# Designing a two-helix binder for an OmpA-like domain

The binder covers a surface formed by one face of a helix and the strands running beside it. That surface belongs to an OmpA-like domain-containing protein from Hyphomicrobiales, and the binder is a 64-residue minibinder with two helices. All structures and binding changes described here are computed predictions, not experimental observations.

Target sequence: MREAIQATDIFFYSGKAVPGSEQMPVLDRLADQIKEFAKNARKSGVTARFMLTGHADAMGRETANVSISAARAETVRALLNKRGVAPELLLVRGAGTFEPVVPENSRTGSSTNRRVSITVTLE

Starting binder: SLEELLADSKKQTEYFAKIYDENKEYVKNDPDDEDLKTDLENARIGLKAFKRTQKILEKAIAAR

The two are predicted to dock like this:
């Protein structure tokens, strides 16, 4: 369950902080996985929290890239919250362009970097 | 650790407060630029999100 959650990315179009409608089934599944994982963790006396990290491609100004990466993560947080994930479980972080999945200089790399990624924390 | 996550969240909050102030100046100096207005809104959203995250982590540490 943890590995499936951490392998899930939510993708965005260039310049957009709201994911396309094709991402909504991914969000539905992710919200269900998060709720189940958090429930099982609570039964074991452990609190699970989910760090949402927003990313941007290297196009444009750094202040814009950093800002949109944060807005993307907040948008995913709100969409998961709407799907019943408790707000105190969802942490938000912006990575800007500092954590690319693929090199920014490839023809297809930029769209893959426009994403929100998830890290599970247990405590 | 929660402490490491909180420290990172505080750094992001401080950094984004500066980004937000810079974007306000950009819009003030070029009020017809829609891309700058979008950047300002994104910065505002991000700053609020980081403050919420900081509060969540502070509560979690206090509850130990």
């Amino acid at each position: 369950m943890r590995e499936a959650i951490q392998a899930t990315d939510i993708f965005f179009y260039s310049g957009k902080a709201v994911p396309g409608s094709e991402q909504m089934p991914v969000l539905d599944r992710l919200a269900d996985q998060i709720k189940e994982f958090a429930k099982n963790a609570r039964k074991s006396g452990v609190t699970a929290r989910f760090m949402l990290t927003g990313h941007a491609d290297a196009m444009g100004r750094e202040t814009a890239n950093v800002s949109i990466s944060a807005a993307r993560a907040e948008t995913v947080r709100a969409l998961l919250n709407k799907r019943g994930v408790a707000p105190e479980l969802l942490l938000v972080r912006g990575a800007g362009t500092f954590e690319p999945v693929v090199p920014e200089n490839s023809r297809t790399g930029s769209s893959t970097n426009r994403r929100v990624s998830i890290t599970v924390t247990l405590e | 650790s929660l402490e490491e996550l909180l420290a990172d969240s505080k750094k992001q909050t401080e950094y984004f407060a500066k980004i937000y102030d810079e974007n306000k100046e950009y819009v003030k100096n070029d009020p017809d630029d829609e891309d700058l207005k979008t950047d300002l809104e994104n910065a505002r959203i991000g700053l609020k999100a980081f403050k919420r995250t900081q509060k969540i982590l502070e509560k979690a540490i206090a509850a130990r």

Each candidate is made from the working design, the best one so far, and is compared with it.

## The target's helix and the strand beside it

Can we order F16Y with E22I without worrying about losing binding?

Result: Yes, predicted binding improves. On the binder's first helix, Phe16 lies against target Val66, Ser67 and Ala70. Tyrosine keeps the Val66 and Ala70 contacts and adds hydrogen bonds to Ser69 and the Val66 backbone. Ile22 rests on target Thr63, which Glu22 only grazed. Binder Asn23 gains a hydrogen bond to target Ser67, while binder Arg52 loses its salt bridge to target Glu74. Either substitution could account for the gain, and both enter the working design.

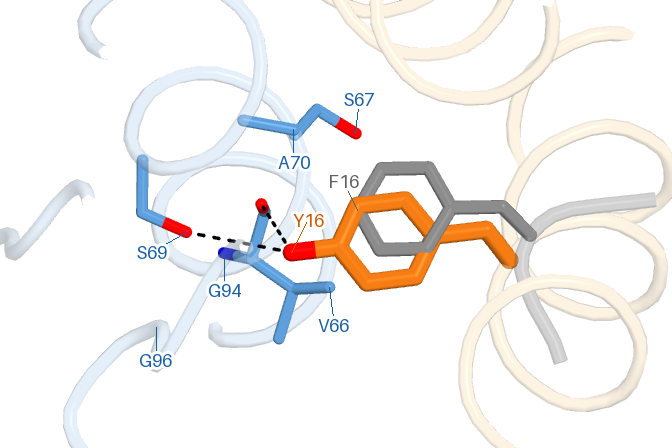
F16Y beside target Val66, Ser67, Ser69 and Ala70, with the old side chain gray, the new one orange and the target's residues blue. Each close-up shows one of several predicted models, with close polar atoms joined by dashes; only those that persist from model to model count as bonds in the text.

Is predicted binding better after L36K, or not?

Result: Not better; the prediction is about unchanged. Leu36, on the binder's second helix, hardly reaches target Arg61. Lysine puts a like charge near that arginine, apparently tolerable at this peripheral spot, and the Arg52 salt bridge returns. The working design keeps leucine.

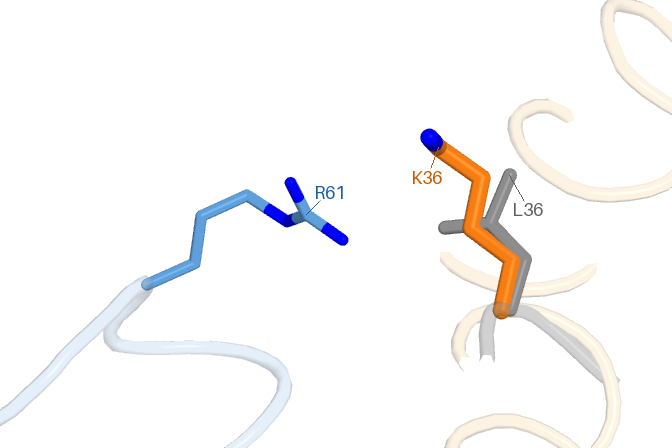
L36K with target Arg61.

Does Y16F with D39Q cost us anything in binding?

Result: No cost; predicted binding holds. Binder position 16 loses its hydrogen bonds, and binder Tyr15, Ile19 and Ile22 lose packing contacts. On the second helix, Gln39 keeps aspartate's contact with target Ala64 and adds a hydrogen bond to Thr63. The effects may offset each other, or the tyrosine hydroxyl may matter little. Neither substitution is kept.

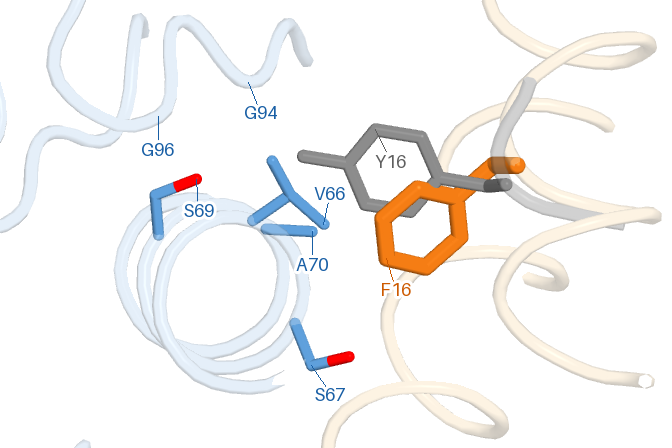
Y16F with target Val66, Ser67, Ser69 and Ala70.

Does F50S compromise binding relative to the working design?

Result: No, it is predicted to roughly match it. Binder Phe50 spans the target's helix and strand, touching Ala70, Val92 and Arg93, whereas serine makes no lasting contact. Binder Tyr16 trades its hydrogen bonds for one to the target's Gly94 backbone, which binder Gln12 releases. The contacts do not explain why losing the ring costs so little. Phe50 stays.

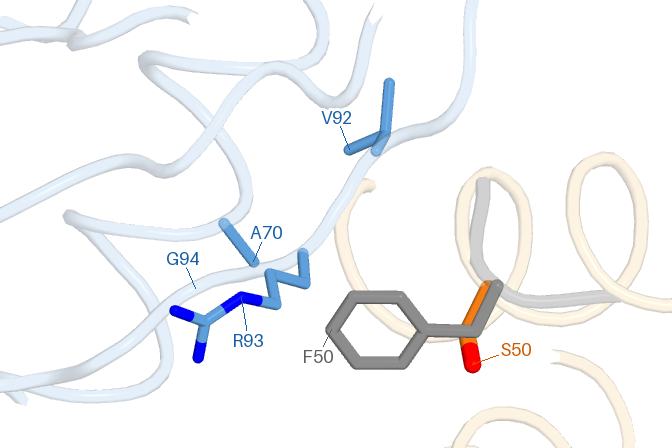
F50S with target Ala70, Val92, Arg93 and Gly94.

## Along the binder's two helices

Is the variant with L2I and A49F expected to bind less well?

Result: Yes, much weaker binding is predicted. At the binder's N-terminus, isoleucine touches target Glu123 just as leucine does. On the second helix, Ala49 sits against target Glu74 and Val92, while phenylalanine gives up Val92 and reaches Arg77. A ring too large for alanine's space is the likelier cause, though it is not tested alone. Both substitutions are dropped.

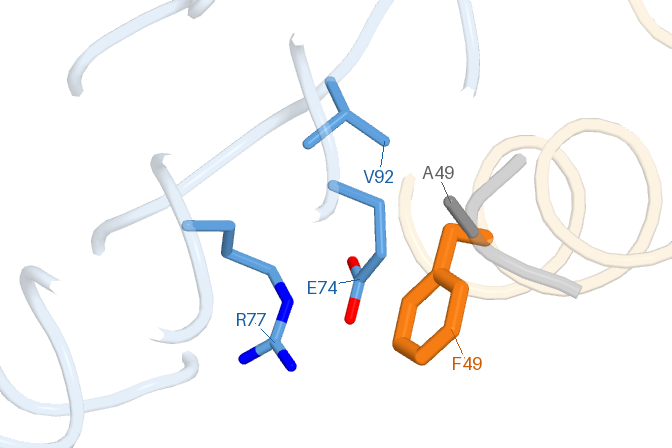
A49F with target Glu74, Arg77 and Val92.

Can we order R52P with A60Q without risking binding?

Result: No, binding is predicted to drop sharply. Proline still touches target Arg77 and removes a like-charge pairing, but it lacks the backbone hydrogen donor that the binder's second helix needs. Binder Phe50 loses target Ala70, consistent with a disturbed helix. Near the binder's end, Gln60 leans on target Arg49, which alanine only brushed. Proline is the natural suspect, but the effects are not separated, and neither change is kept.

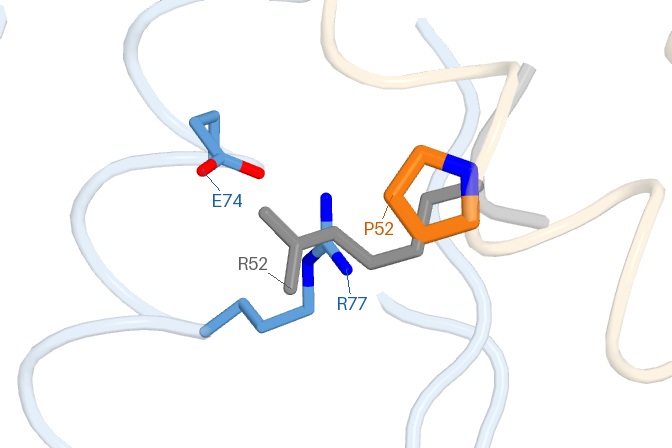
R52P with target Glu74 and Arg77.

Is predicted binding better after Y26L with T53F, or not?

Result: No, it is predicted to be far worse. Binder position 26 only skims target Thr63 with either side chain. Binder Thr53 touches target Leu91 and hydrogen-bonds to the Val92 backbone. Phenylalanine contacts Arg77, Leu90, Leu91 and Val92 but cannot make that bond. Binder Tyr16, Ile19 and Arg52 also lose contacts, although the Arg52 salt bridge reappears. Bulk replacing a snug polar contact may explain the loss, but Y26L could contribute. Both are discarded.

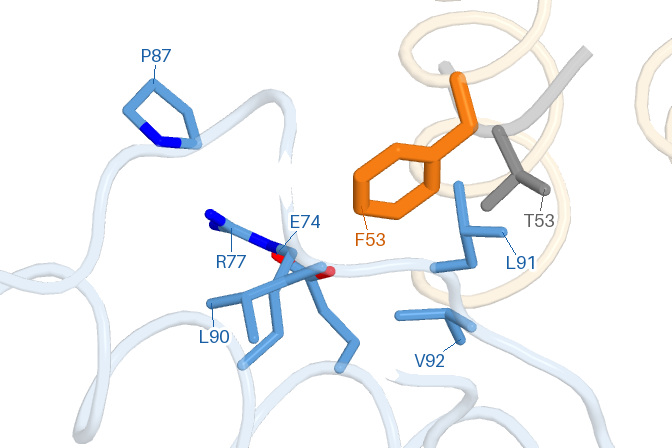
T53F with target Arg77, Leu90, Leu91 and Val92.

Does D8P with I19K cost us anything in binding?

Result: Yes, some predicted binding is lost. Binder position 8 has no stable target contact before or after, but proline could distort the first helix. Binder Ile19 nestles against target Thr63 and Val66, while lysine only grazes them and Glu62. Binder Ile22 also slips off Thr63. Either a strained helix or lost nonpolar packing could be responsible, so the working design takes neither change.

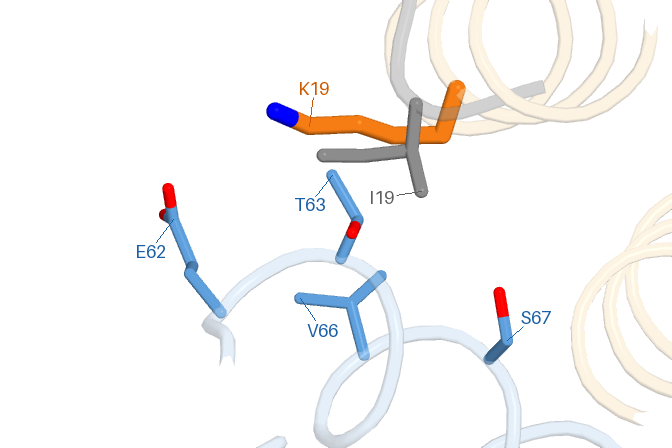
I19K with target Glu62, Thr63 and Val66.

Does A43G compromise binding relative to the working design?

Result: No, it is a predicted improvement. On the binder's second helix, alanine and glycine alike lie at the edge of contact with target Ser67. The Arg52 salt bridge to target Glu74 returns, but it also does so in candidates that fare no better. Removing a methyl group might let the helix settle more comfortably, though the contacts do not show why it helps. Gly43 joins the working design.

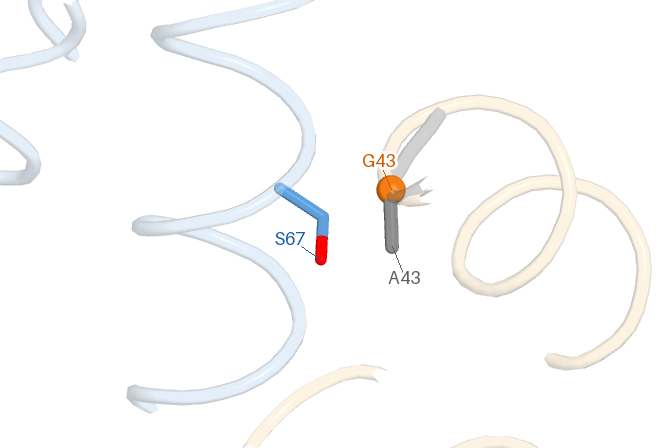
A43G with target Ser67.

Is weaker binding expected from Y15F with R52K?

Result: No, comparable binding is predicted. On the binder's first helix, Phe15 keeps tyrosine's contact with target Val66 but loses its hydrogen bond to Glu62. Binder Lys52 preserves the salt bridge to target Glu74 and the packing on Arg77, which gains a hydrogen bond to the backbone of binder Ala49. These conservative swaps retain most of the chemistry, and neither is adopted.

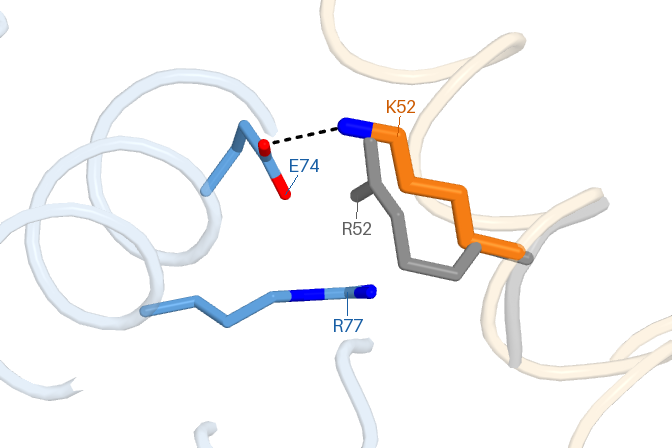
R52K with target Glu74 and Arg77.

Can we order F50M without worrying about losing binding?

Result: Yes, predicted binding holds steady. Methionine covers the same target residues as binder Phe50: Ala70, Val92 and Arg93. Some first-helix contacts shift, including the loss of Ile19 and Ile22 from target Thr63. Together with the serine candidate, this suggests that position 50 does not need a ring. The working design is unchanged.

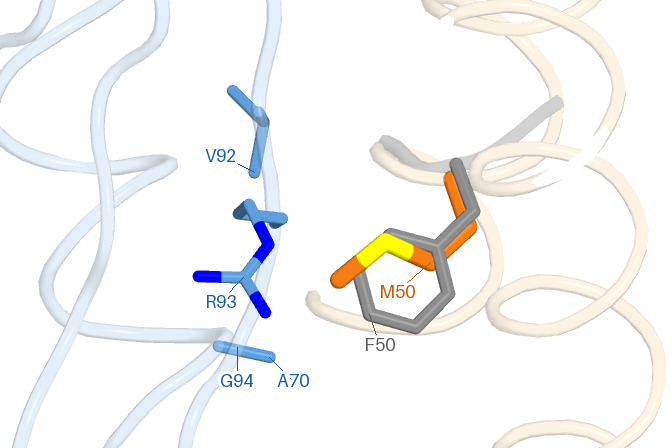
F50M with target Ala70, Val92 and Arg93.

## Rim and centre of the interface

Is predicted binding better after L5F, or not?

Result: Not better; it is computed to be about the same. Near the binder's N-terminus, Leu5 sits loosely by target Met51, Leu91 and Thr121. Phenylalanine makes firmer contact with Met51 and Thr121, but extra packing at this rim seems to count for little. Leu5 remains.

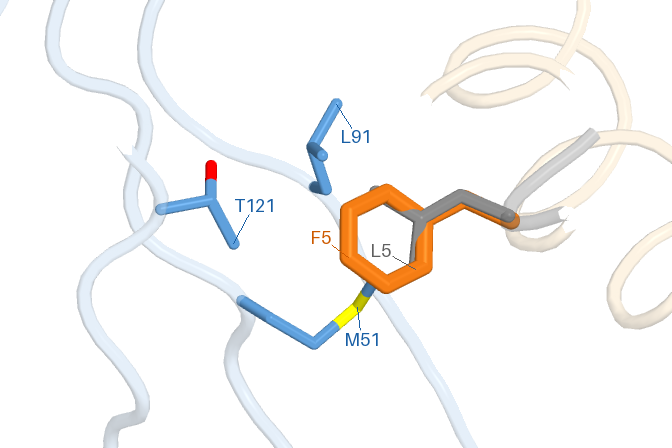
L5F with target Met51, Leu91 and Thr121.

Does D39N cost us anything in binding?

Result: No cost is predicted. Aspartate and asparagine at binder position 39 both rest on target Ala64. They are similar in shape, and alanine offers no charge to pair with, so the negative charge appears dispensable. With no gain, Asp39 stays.

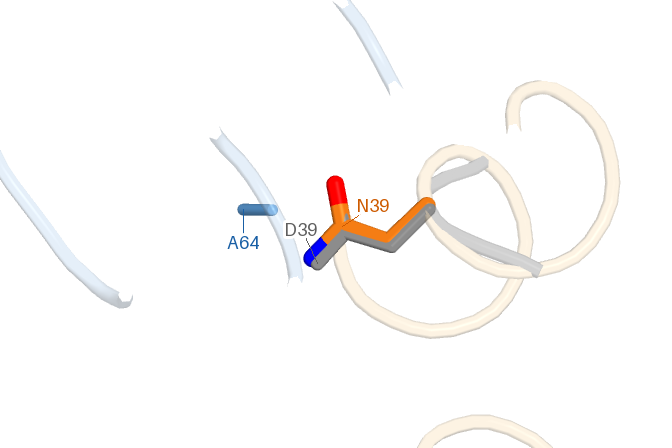
D39N with target Ala64.

Does Q12L compromise binding relative to the working design?

Result: No, the prediction is about level. Binder Gln12 lies against target Arg93 and Gly94 and hydrogen-bonds to the Gly94 backbone. Leucine retains only the Arg93 contact, suggesting that this bond is optional. Glutamine is retained.

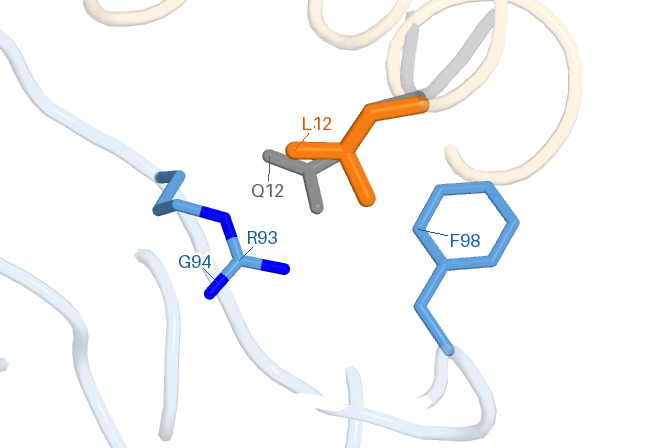
Q12L with target Arg93 and Gly94.

Is the variant with N23L and G46V predicted to bind less well?

Result: Yes, far weaker binding is expected. Binder Asn23 hydrogen-bonds to target Thr63 and Ser67, whereas leucine merely touches Thr63. In the middle of the second helix, Gly46 just reaches target Ala70, while valine presses on Ala70 and Ala71. Binder Gln12, Ile22 and Tyr26 lose contacts too. Lost hydrogen bonds, crowding or both may be responsible, and the pair is dropped.

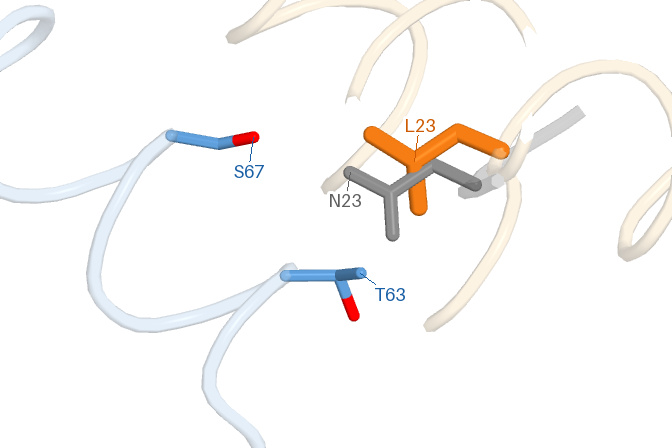
N23L with target Thr63 and Ser67.

Can we order L2M without risking binding?

Result: Yes, binding is expected to hold. Methionine rests on target Glu123 just as binder Leu2 does, so this end of the first helix seems to accept either nonpolar chain. Leu2 stays.

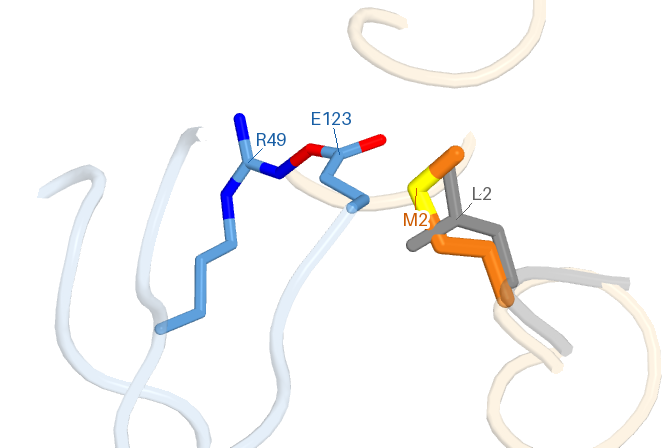
L2M with target Arg49 and Glu123.

Is predicted binding better after G46I, or not?

Result: No, it is predicted to be much worse. Like valine, isoleucine at binder position 46 pushes against target Ala70 and Ala71. Binder Tyr16 loses its hydrogen bonds to target Val66 and Ser69, and binder Asn42 leaves target Ile68. This substitution acts alone, and its branched side chain probably wedges apart helices that glycine allows to lie close. Gly46 is kept.

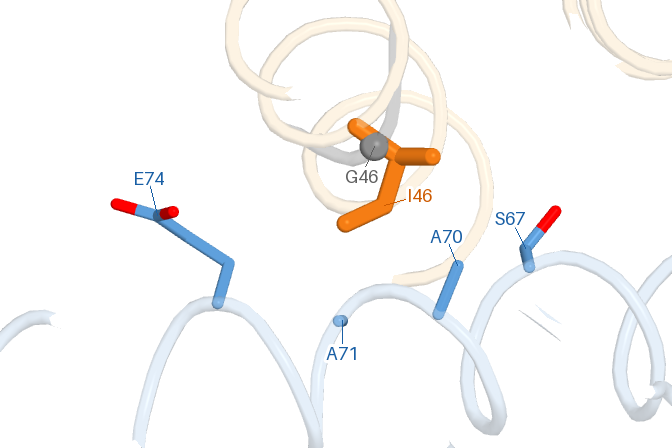
G46I with target Ser67, Ala70, Ala71 and Glu74.

## What this target wants

The best design overall carries F16Y, E22I and A43G. It is predicted to bind better than the starting binder, and its interface is modelled with confidence.

Final binder: SLEELLADSKKQTEYYAKIYDINKEYVKNDPDDEDLKTDLENGRIGLKAFKRTQKILEKAIAAR

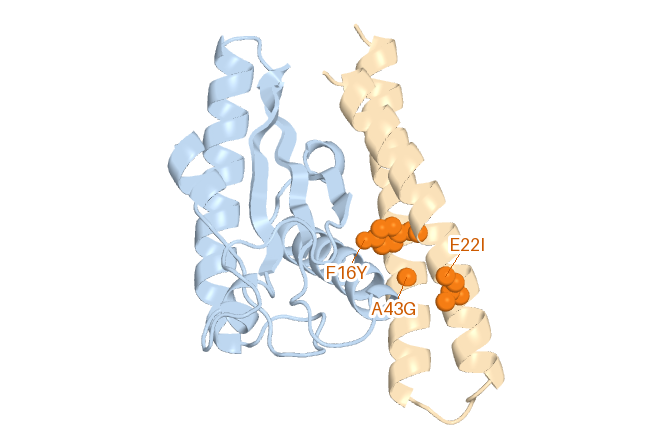
The whole final complex, with the target pale blue, the binder pale orange and the side chains that differ from the start as orange spheres.

Against the target's helix, the predictions favor a close fit. Glycine suits binder position 46, facing target Ala70 and Ala71, and beats alanine at position 43, near Ser67. The first helix supplies an aromatic ring at 16, nonpolar Ile19 and Ile22 against target Thr63, and hydrogen bonds from Asn23, though none of these is tested alone.

Toward the target's strands, the predictions favor keeping binder Ala49 small and Thr53 able to hydrogen-bond to the Val92 backbone, with the caution that both are changed only in pairs. Arginine or lysine at 52 pairs with target Glu74. Binder Ile56 and Leu57, never varied, cover target Leu91. Positions 2, 5, 12, 36, 39 and 50 tolerate the single replacements tried.

The predictions argue most directly against branched bulk at binder position 46. They also caution against large rings at 49 and 53, lysine at 19 and proline within either helix. On this surface, they favor letting the binder's second helix lie close over adding contacts with larger side chains.